User: The target is 7,8-dihydroneopterin aldolase from Enterobacteriaceae: MDIIFIKELTIMTYVGVYNWEKNRLQKLVLDLEISWNNQLAAISDNVVNCLNYEIITEVVISLVTGKHFSLIETVAENISDQLISQFKIPWILIKVSKPSAIPQASNVGVIIERGKR
The starting design is a 72-residue minibinder: MSLEERRRRSAESRVAVALRVLARPINEELRASFMRRLARDPVKREAATEIFKDHPEINRAWQEFLREYDAQ

Folding the sequences together gives this model.
């Protein structure tokens, strides 16, 4: 299985539970790794045309900016569920970071892994 | 090439990717999110309106979305 990866995808969006967060764009940084079988995709021309890092990037941006999430854990879960269910991705690893959330840390976030590599 | 021409070319490229996603049997939540992103940007909205004309089912959904979007 080959890995498609997207590193440091930076999205300005609304996220968080506090009232001051409701009207203020915040930076989320996403790192994705997705398993994909390029040998099967090469045999099936339609699968290669339907999934690449360009499509995954646009889907992820739409999911993150499409609604106001309270928790970055929910952002990560929603991305994984949608990519697995709609694109039949066998395995995904997602890191969602809020680099400005804790002044004493350069970055904080969550990593989730779903599916079978 | 002018700044406007670069922005239009970029919008056409983004619409072409959106078209490939919208041609799949995706759920309505994801479809609406894509269409809202296209409608929110005037340059992308114009590009989508022109490009989707050649894709009847997507164009019908696009026109219905725009009618509701503009009524807000």
């Amino acid at each position: 299985m080959d890995i498609i990866f997207i590193k440091e995808l930076t999205i300005m969006t609304y996220v968080g539970v506090y009232n001051w967060e409701k009207n203020r764009l915040q930076k989320l940084v996403l790192d994705l790794e997705i398993s994909w079988n390029n040998q099967l995709a090469a045999i099936s021309d339609n699968v290669v045309n339907c999934l690449n890092y360009e499509i995954i990037t646009e889907v992820v941006i739409s999911l993150v900016t499409g609604k106001h999430f309270s928790l970055i854990e929910t952002v990560a879960e929603n991305i994984s569920d949608q990519l697995i269910s709609q694109f039949k991705i066998p395995w995904i690893l997602i890191k969602v970071s809020k680099p400005s959330a804790i002044p004493q840390a350069s970055n904080v976030g969550v990593i989730i892994e779903r599916g079978k590599r | 090439m002018s700044l406007e021409e670069r922005r239009r070319r970029s919008a056409e490229s983004r619409v072409a990717v959106a078209l490939r996603v919208l041609a799949r049997p995706i759920n309505e939540e994801l479809r609406a999110s894509f269409m809202r992103r296209l409608a929110r940007d005037p340059v992308k909205r114009e590009a989508a309106t022109e490009i989707f004309k050649d894709h009847p089912e997507i164009n019908r959904a696009w026109q219905e979305f725009l009618r509701e979007y503009d009524a807000q």
How does it sit on the target?

Model: It has no reliable placement. Structures and binding effects here are all computed, with no experimental measurements. This design is our first baseline, and every replacement is in the binder.

User: Evaluate the effect of Ile26Val on affinity.

Model: Predicted affinity decreases. This loop residue loses a methyl group, but neither design is placed reliably enough to show why that matters.

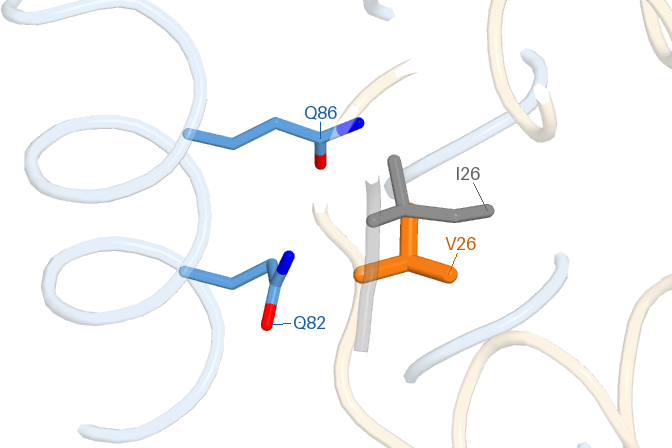
Ile26Val near target Gln82 and Gln86, with the old side chain gray, the new one orange and target residues blue. The close-ups each come from a single predicted structure, whose polar contacts are dashed; some don't hold up in repeat predictions, and the text doesn't count them.

User: Is Arg14Ala+Asn27Arg going to bind worse?

Model: Yes, it is predicted to. The first helix loses a positive charge and the loop gains one, but placement stays too uncertain for an explanation.

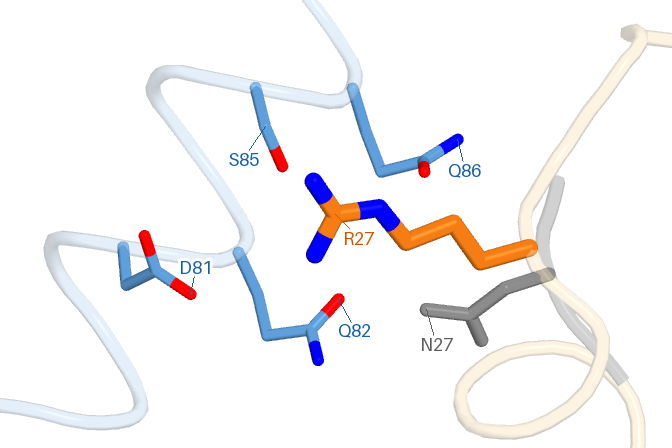
Asn27Arg near target Asp81, Gln82, Ser85 and Gln86.

User: How does binding shift, if at all, with Arg37His?

Model: Predicted binding shifts upward, making this the baseline. The binder now has a defined position, with His37 in its second helix resting against target Ser62 and hydrogen-bonding to Thr65. A compact polar ring may suit these small hydroxyl-bearing residues better than long, flexible arginine.

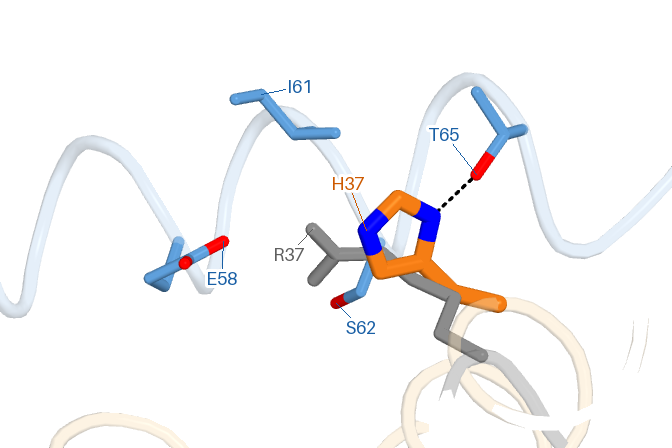
Arg37His near target Ser62 and Thr65.

User: Evaluate Pro25Lys+Leu30Gln.

Model: Predicted affinity decreases sharply. In the baseline, loop residue Pro25 grazes target Gln86, while Leu30 in the second helix lies against target Leu63 and Gln86. Placement now becomes uncertain. Losing either proline's rigidity or leucine's hydrophobic contact could be responsible.

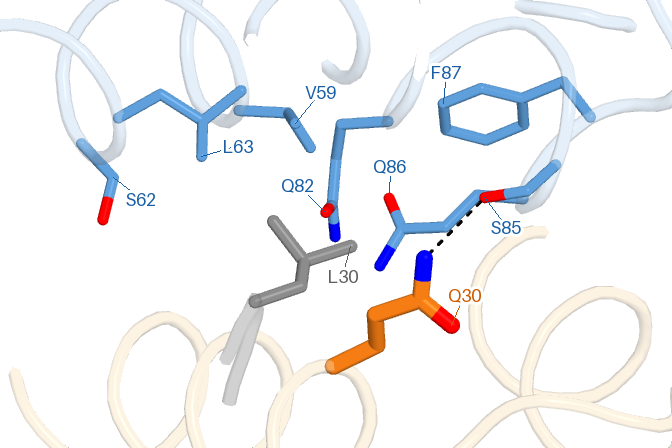
Leu30Gln near target Leu63, Gln86 and Phe87.

User: Will Arg36Asn+Arg40Gln bind worse?

Model: No, it is expected to bind far better, and becomes the baseline. Before and after, these second-helix residues hydrogen-bond to the target backbone, position 36 at Gly66 and position 40 at Thr65. The unchanged contacts don't explain the gain, though shorter, neutral amides may make those bonds while giving up less freedom of movement.

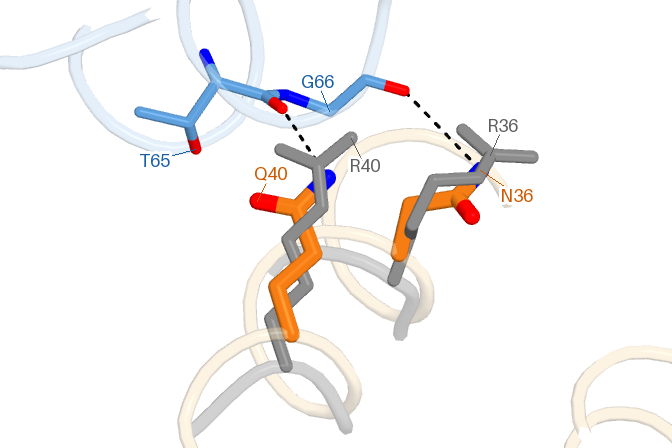
Arg36Asn+Arg40Gln near target Thr65 and Gly66.

User: How does binding shift with Arg24Phe+Asn27Ser?

Model: Modelled binding shifts far downward. In the baseline loop, Arg24 hydrogen-bonds to the backbone of target Gln86 and leans on Phe87, while Asn27 hydrogen-bonds to target Gln82 and, through its own backbone, Gln86. The new design cannot be placed reliably, perhaps because this network is disrupted.

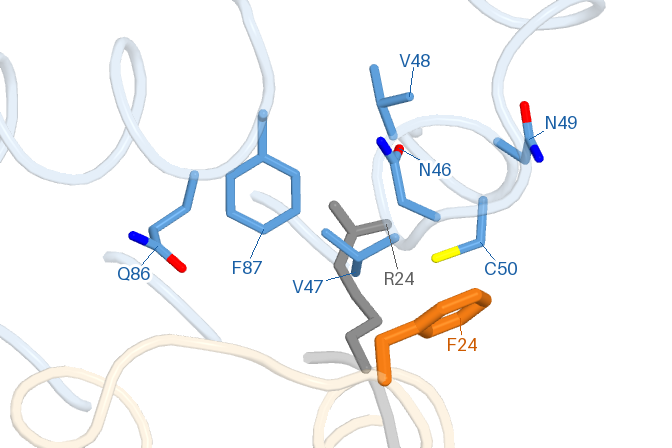
Arg24Phe near target Val47, Gln86 and Phe87.

User: Evaluate Arg14Ala on its own.

Model: Computed affinity decreases. Arg14 forms salt bridges from the first helix to target Glu54 and Glu58, whereas alanine scarcely reaches Glu58. This acidic patch appears to favor a long, positive side chain.

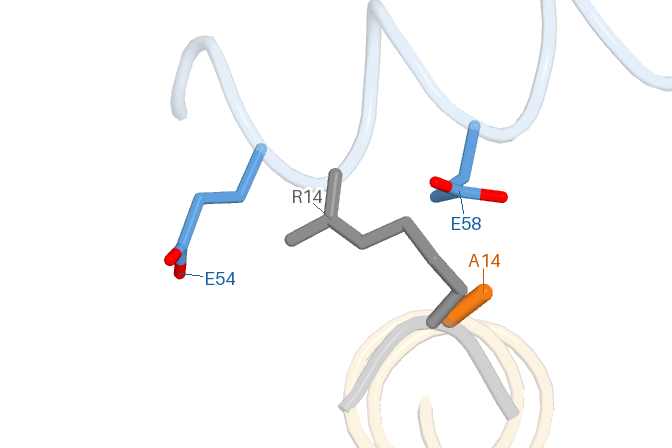
Arg14Ala near target Glu54 and Glu58.

User: Is Val21Leu+Glu29Ala going to bind worse?

Model: Yes, far worse in the prediction, with no dependable placement. Baseline Val21, in the first helix, sits against target Val59. Glu29, in the second, forms a salt bridge with target Lys67 and a hydrogen bond with Gln82. Crowding by leucine, loss of those polar links, or both may contribute.

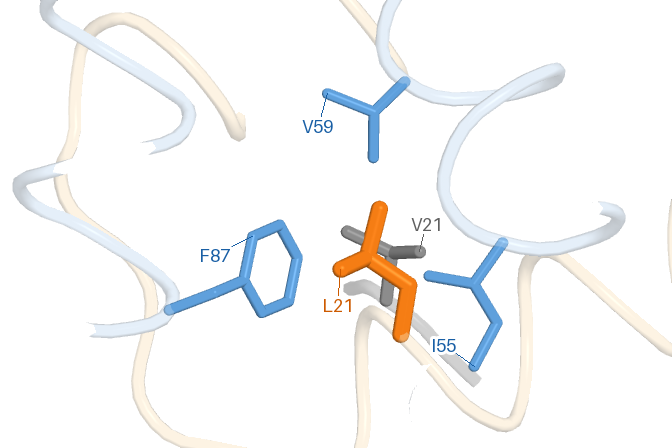
Val21Leu near target Ile55, Val59 and Phe87.

User: Can you tell me how binding shifts with Val17Ile+Phe34Met?

Model: Predicted binding shifts far upward, and this becomes the baseline. In the first helix, Ile17 meets target Glu54, Ile55 and Glu58, as valine does. In the second, Met34 keeps phenylalanine's contact with target Ser62 but drops Glu58 and Val59. Binder Ala18 also takes over from Arg14 in packing against target Glu58. The helices may fit more snugly, but neither replacement can be credited alone.

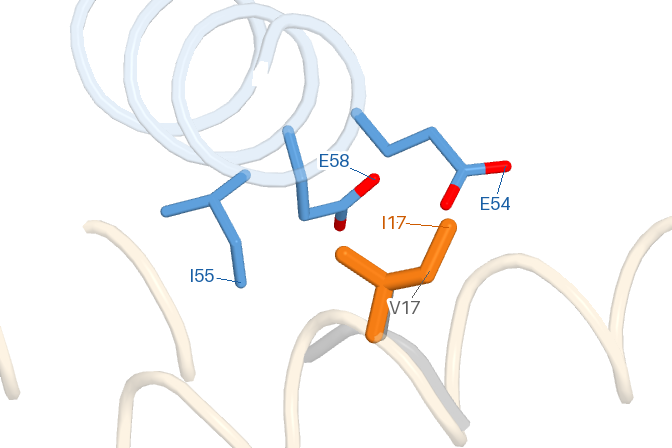
Val17Ile near target Glu54, Ile55 and Glu58.

User: Evaluate the effect of Arg14Thr.

Model: Expected affinity decreases. Threonine touches target Glu58 but cannot keep the salt bridge, and binder Ala18 loses its contact there. New contacts from binder Leu30 to target Phe87 and binder His37 to target Glu58 apparently don't compensate.

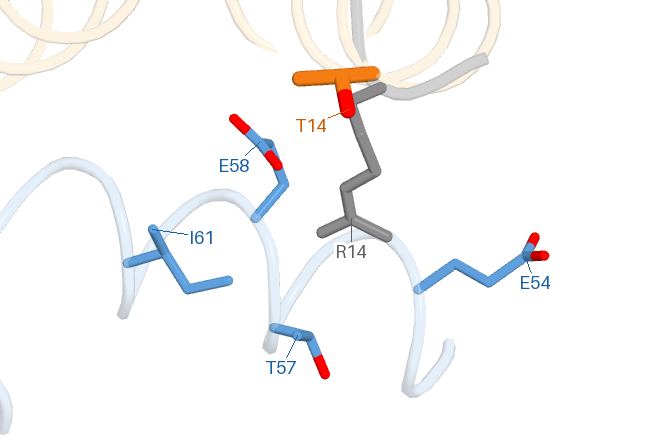
Arg14Thr near target Glu54, Thr57, Glu58 and Ile61.

User: Will Val21Ala+Ser33Thr bind worse?

Model: Yes, as modelled. Val21 nestles against target Ile55 and Val59, which alanine only skims. In the second helix, Thr33 keeps serine's contact with target Leu63 and adds Gly66, where binder Asn36 stops packing. Lost hydrophobic contact may outweigh gains elsewhere, including a salt bridge from binder Arg20 to target Glu54, though the replacements aren't tested separately.

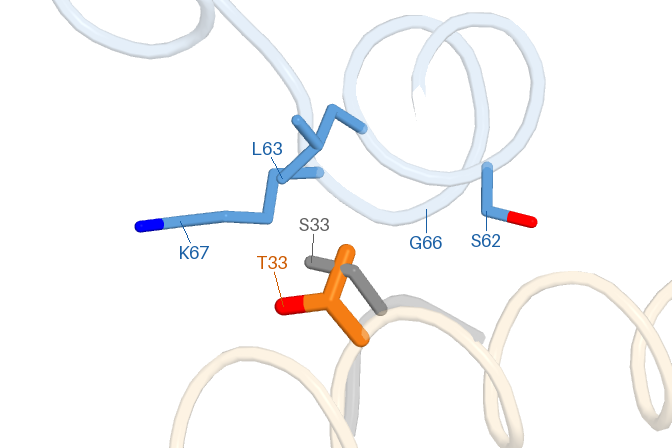
Ser33Thr near target Leu63 and Gly66.

User: How does binding shift, if at all, with Pro25Gly?

Model: Predicted binding doesn't shift appreciably, so the baseline stays. Proline only brushes target Gln86, and glycine makes no lasting contact, while binder Leu30 gains one with target Val59. The loop seems not to need proline's rigidity.

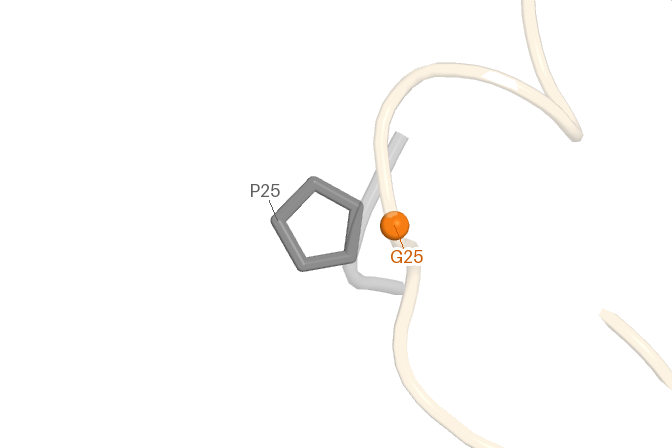
Pro25Gly, with no target residue near enough to draw.

User: Evaluate Arg24Met+Glu29Asp.

Model: There is no discernible effect on predicted affinity, and neither replacement is kept. Met24 loses the hydrogen bond to target Gln86 and only grazes Ile55 and Phe87. The shorter Asp29 loses the salt bridge to target Lys67 and the hydrogen bond to Gln82. These links may add little, perhaps because water competes for them.

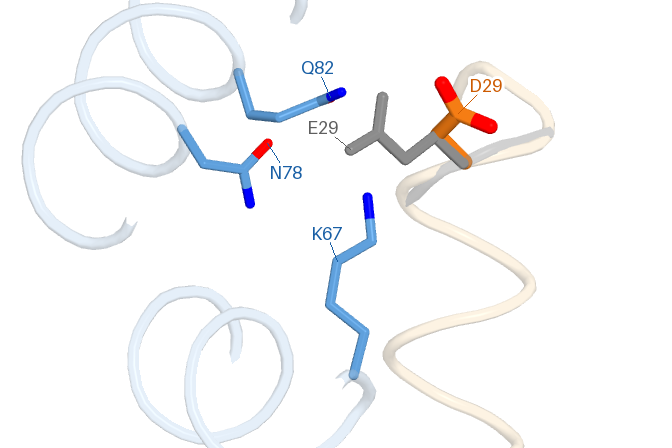
Glu29Asp near target Lys67, Asn78 and Gln82.

User: Is Glu29Asp+Leu38Tyr going to bind worse?

Model: No, about equally in the prediction, leaving the baseline unchanged. Asp29 gives up the same links. In the second helix, Leu38 has no consistent partner, whereas tyrosine hydrogen-bonds to target Glu58. Several other contacts rearrange, so gains and losses may cancel, or each may be small.

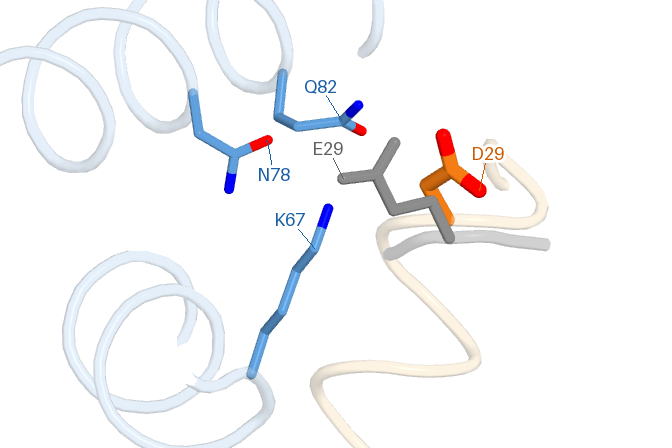
Glu29Asp beside target Lys67, Asn78 and Gln82.

User: How does binding shift with Arg24Met+Ile26Val?

Model: Computed binding stays about level, and the baseline holds. Met24 lies against target Phe87 without arginine's hydrogen bond. Val26 meets target Gln86 more fully than isoleucine, and the backbone of binder Pro25 gains a hydrogen bond there, while binder Asn27 stops packing against it. The loop seems able to trade contacts.

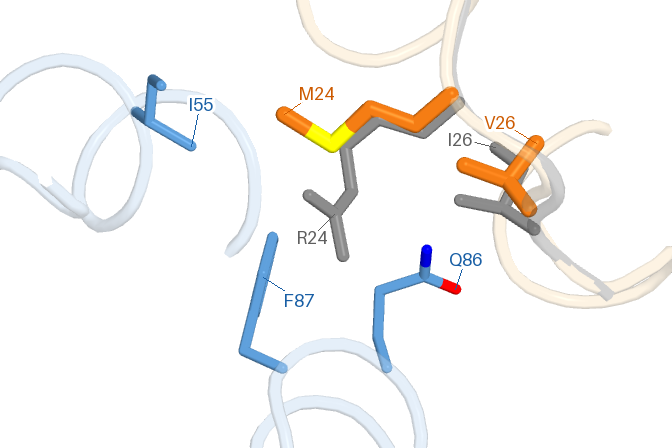
Arg24Met+Ile26Val near target Ile55, Gln86 and Phe87.

User: Evaluate Asn27Ile+Glu29Val.

Model: Predicted affinity decreases greatly, and the binder sits differently. The pair's polar links to target Lys67, Gln82 and Gln86 disappear. Ile27 finds no regular partner, and Val29 rests on target Gly66. Since the Asp29 designs tolerate losing Glu29's links, Asn27 may matter more, although valine is also a poor helix former.

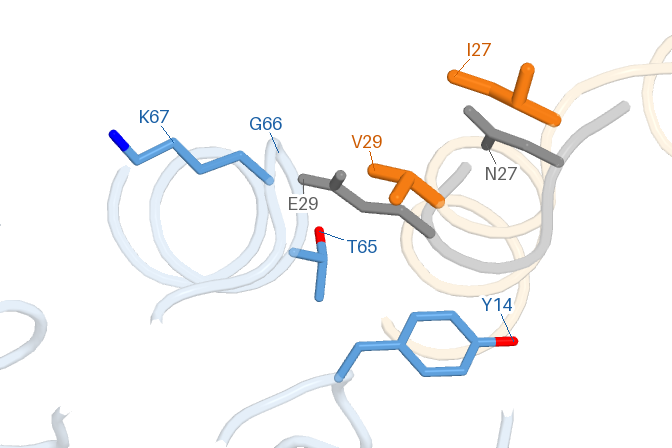
Asn27Ile+Glu29Val near target Tyr14, Thr65, Gly66 and Lys67, with the old binder overlaid on the new pose.

User: Will Arg14Phe+Arg24Leu bind worse?

Model: Yes, it is predicted to bind much worse. Phe14 touches target Glu58 without a salt bridge. Leu24 loses the hydrogen bond to target Gln86 and hardly reaches Val47 and Phe87, and binder Arg20 stops packing against target Ile55. The drop fits the other losses of Arg14, but Leu24 may share the blame.

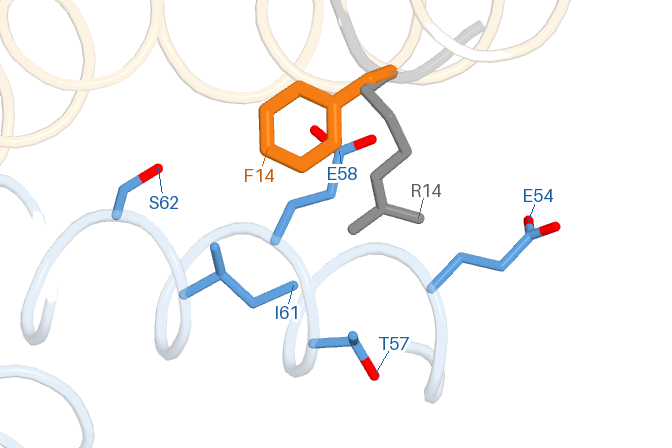
Arg14Phe near target Glu54, Glu58 and Ile61.

User: Which design is best overall?

Model: The baseline carrying Val17Ile+Phe34Met+Arg36Asn+Arg37His+Arg40Gln, which has a confidently modelled interface and is predicted to bind far better than the start. Its sequence is: MSLEERRRRSAESRVAIALRVLARPINEELRASMMNHLAQDPVKREAATEIFKDHPEINRAWQEFLREYDAQ

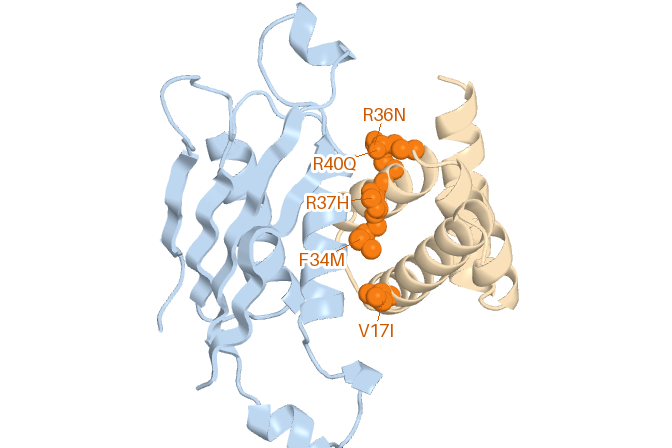
The final complex, with the target pale blue, the binder pale orange and side chains that differ from the start as orange spheres.

User: What does this target want from a binder?

Model: In the first helix, the predictions favor a positive Arg14 facing target Glu58, with hydrophobic Ile17 and Val21 covering the patch around target Ile55 and Val59. In the loop, they favor polar Asn27 beside target Gln82 and Gln86. In the second helix, they favor hydrophobic Leu30 on target Leu63, flexible Met34 on target Ser62, and the hydrogen-bonding Asn36, His37 and Gln40 along target Thr65 and Gly66. Of these choices, only Arg14 and His37 are supported by single replacements.

Binder positions 25 and 38 appear more forgiving, and Met24 and Asp29 are tolerated in the pairs tried. The predictions argue against removing the charge at binder position 14 and, less certainly, against resizing Val21, putting phenylalanine or leucine at 24, replacing Asn27, making position 29 nonpolar or making Leu30 polar.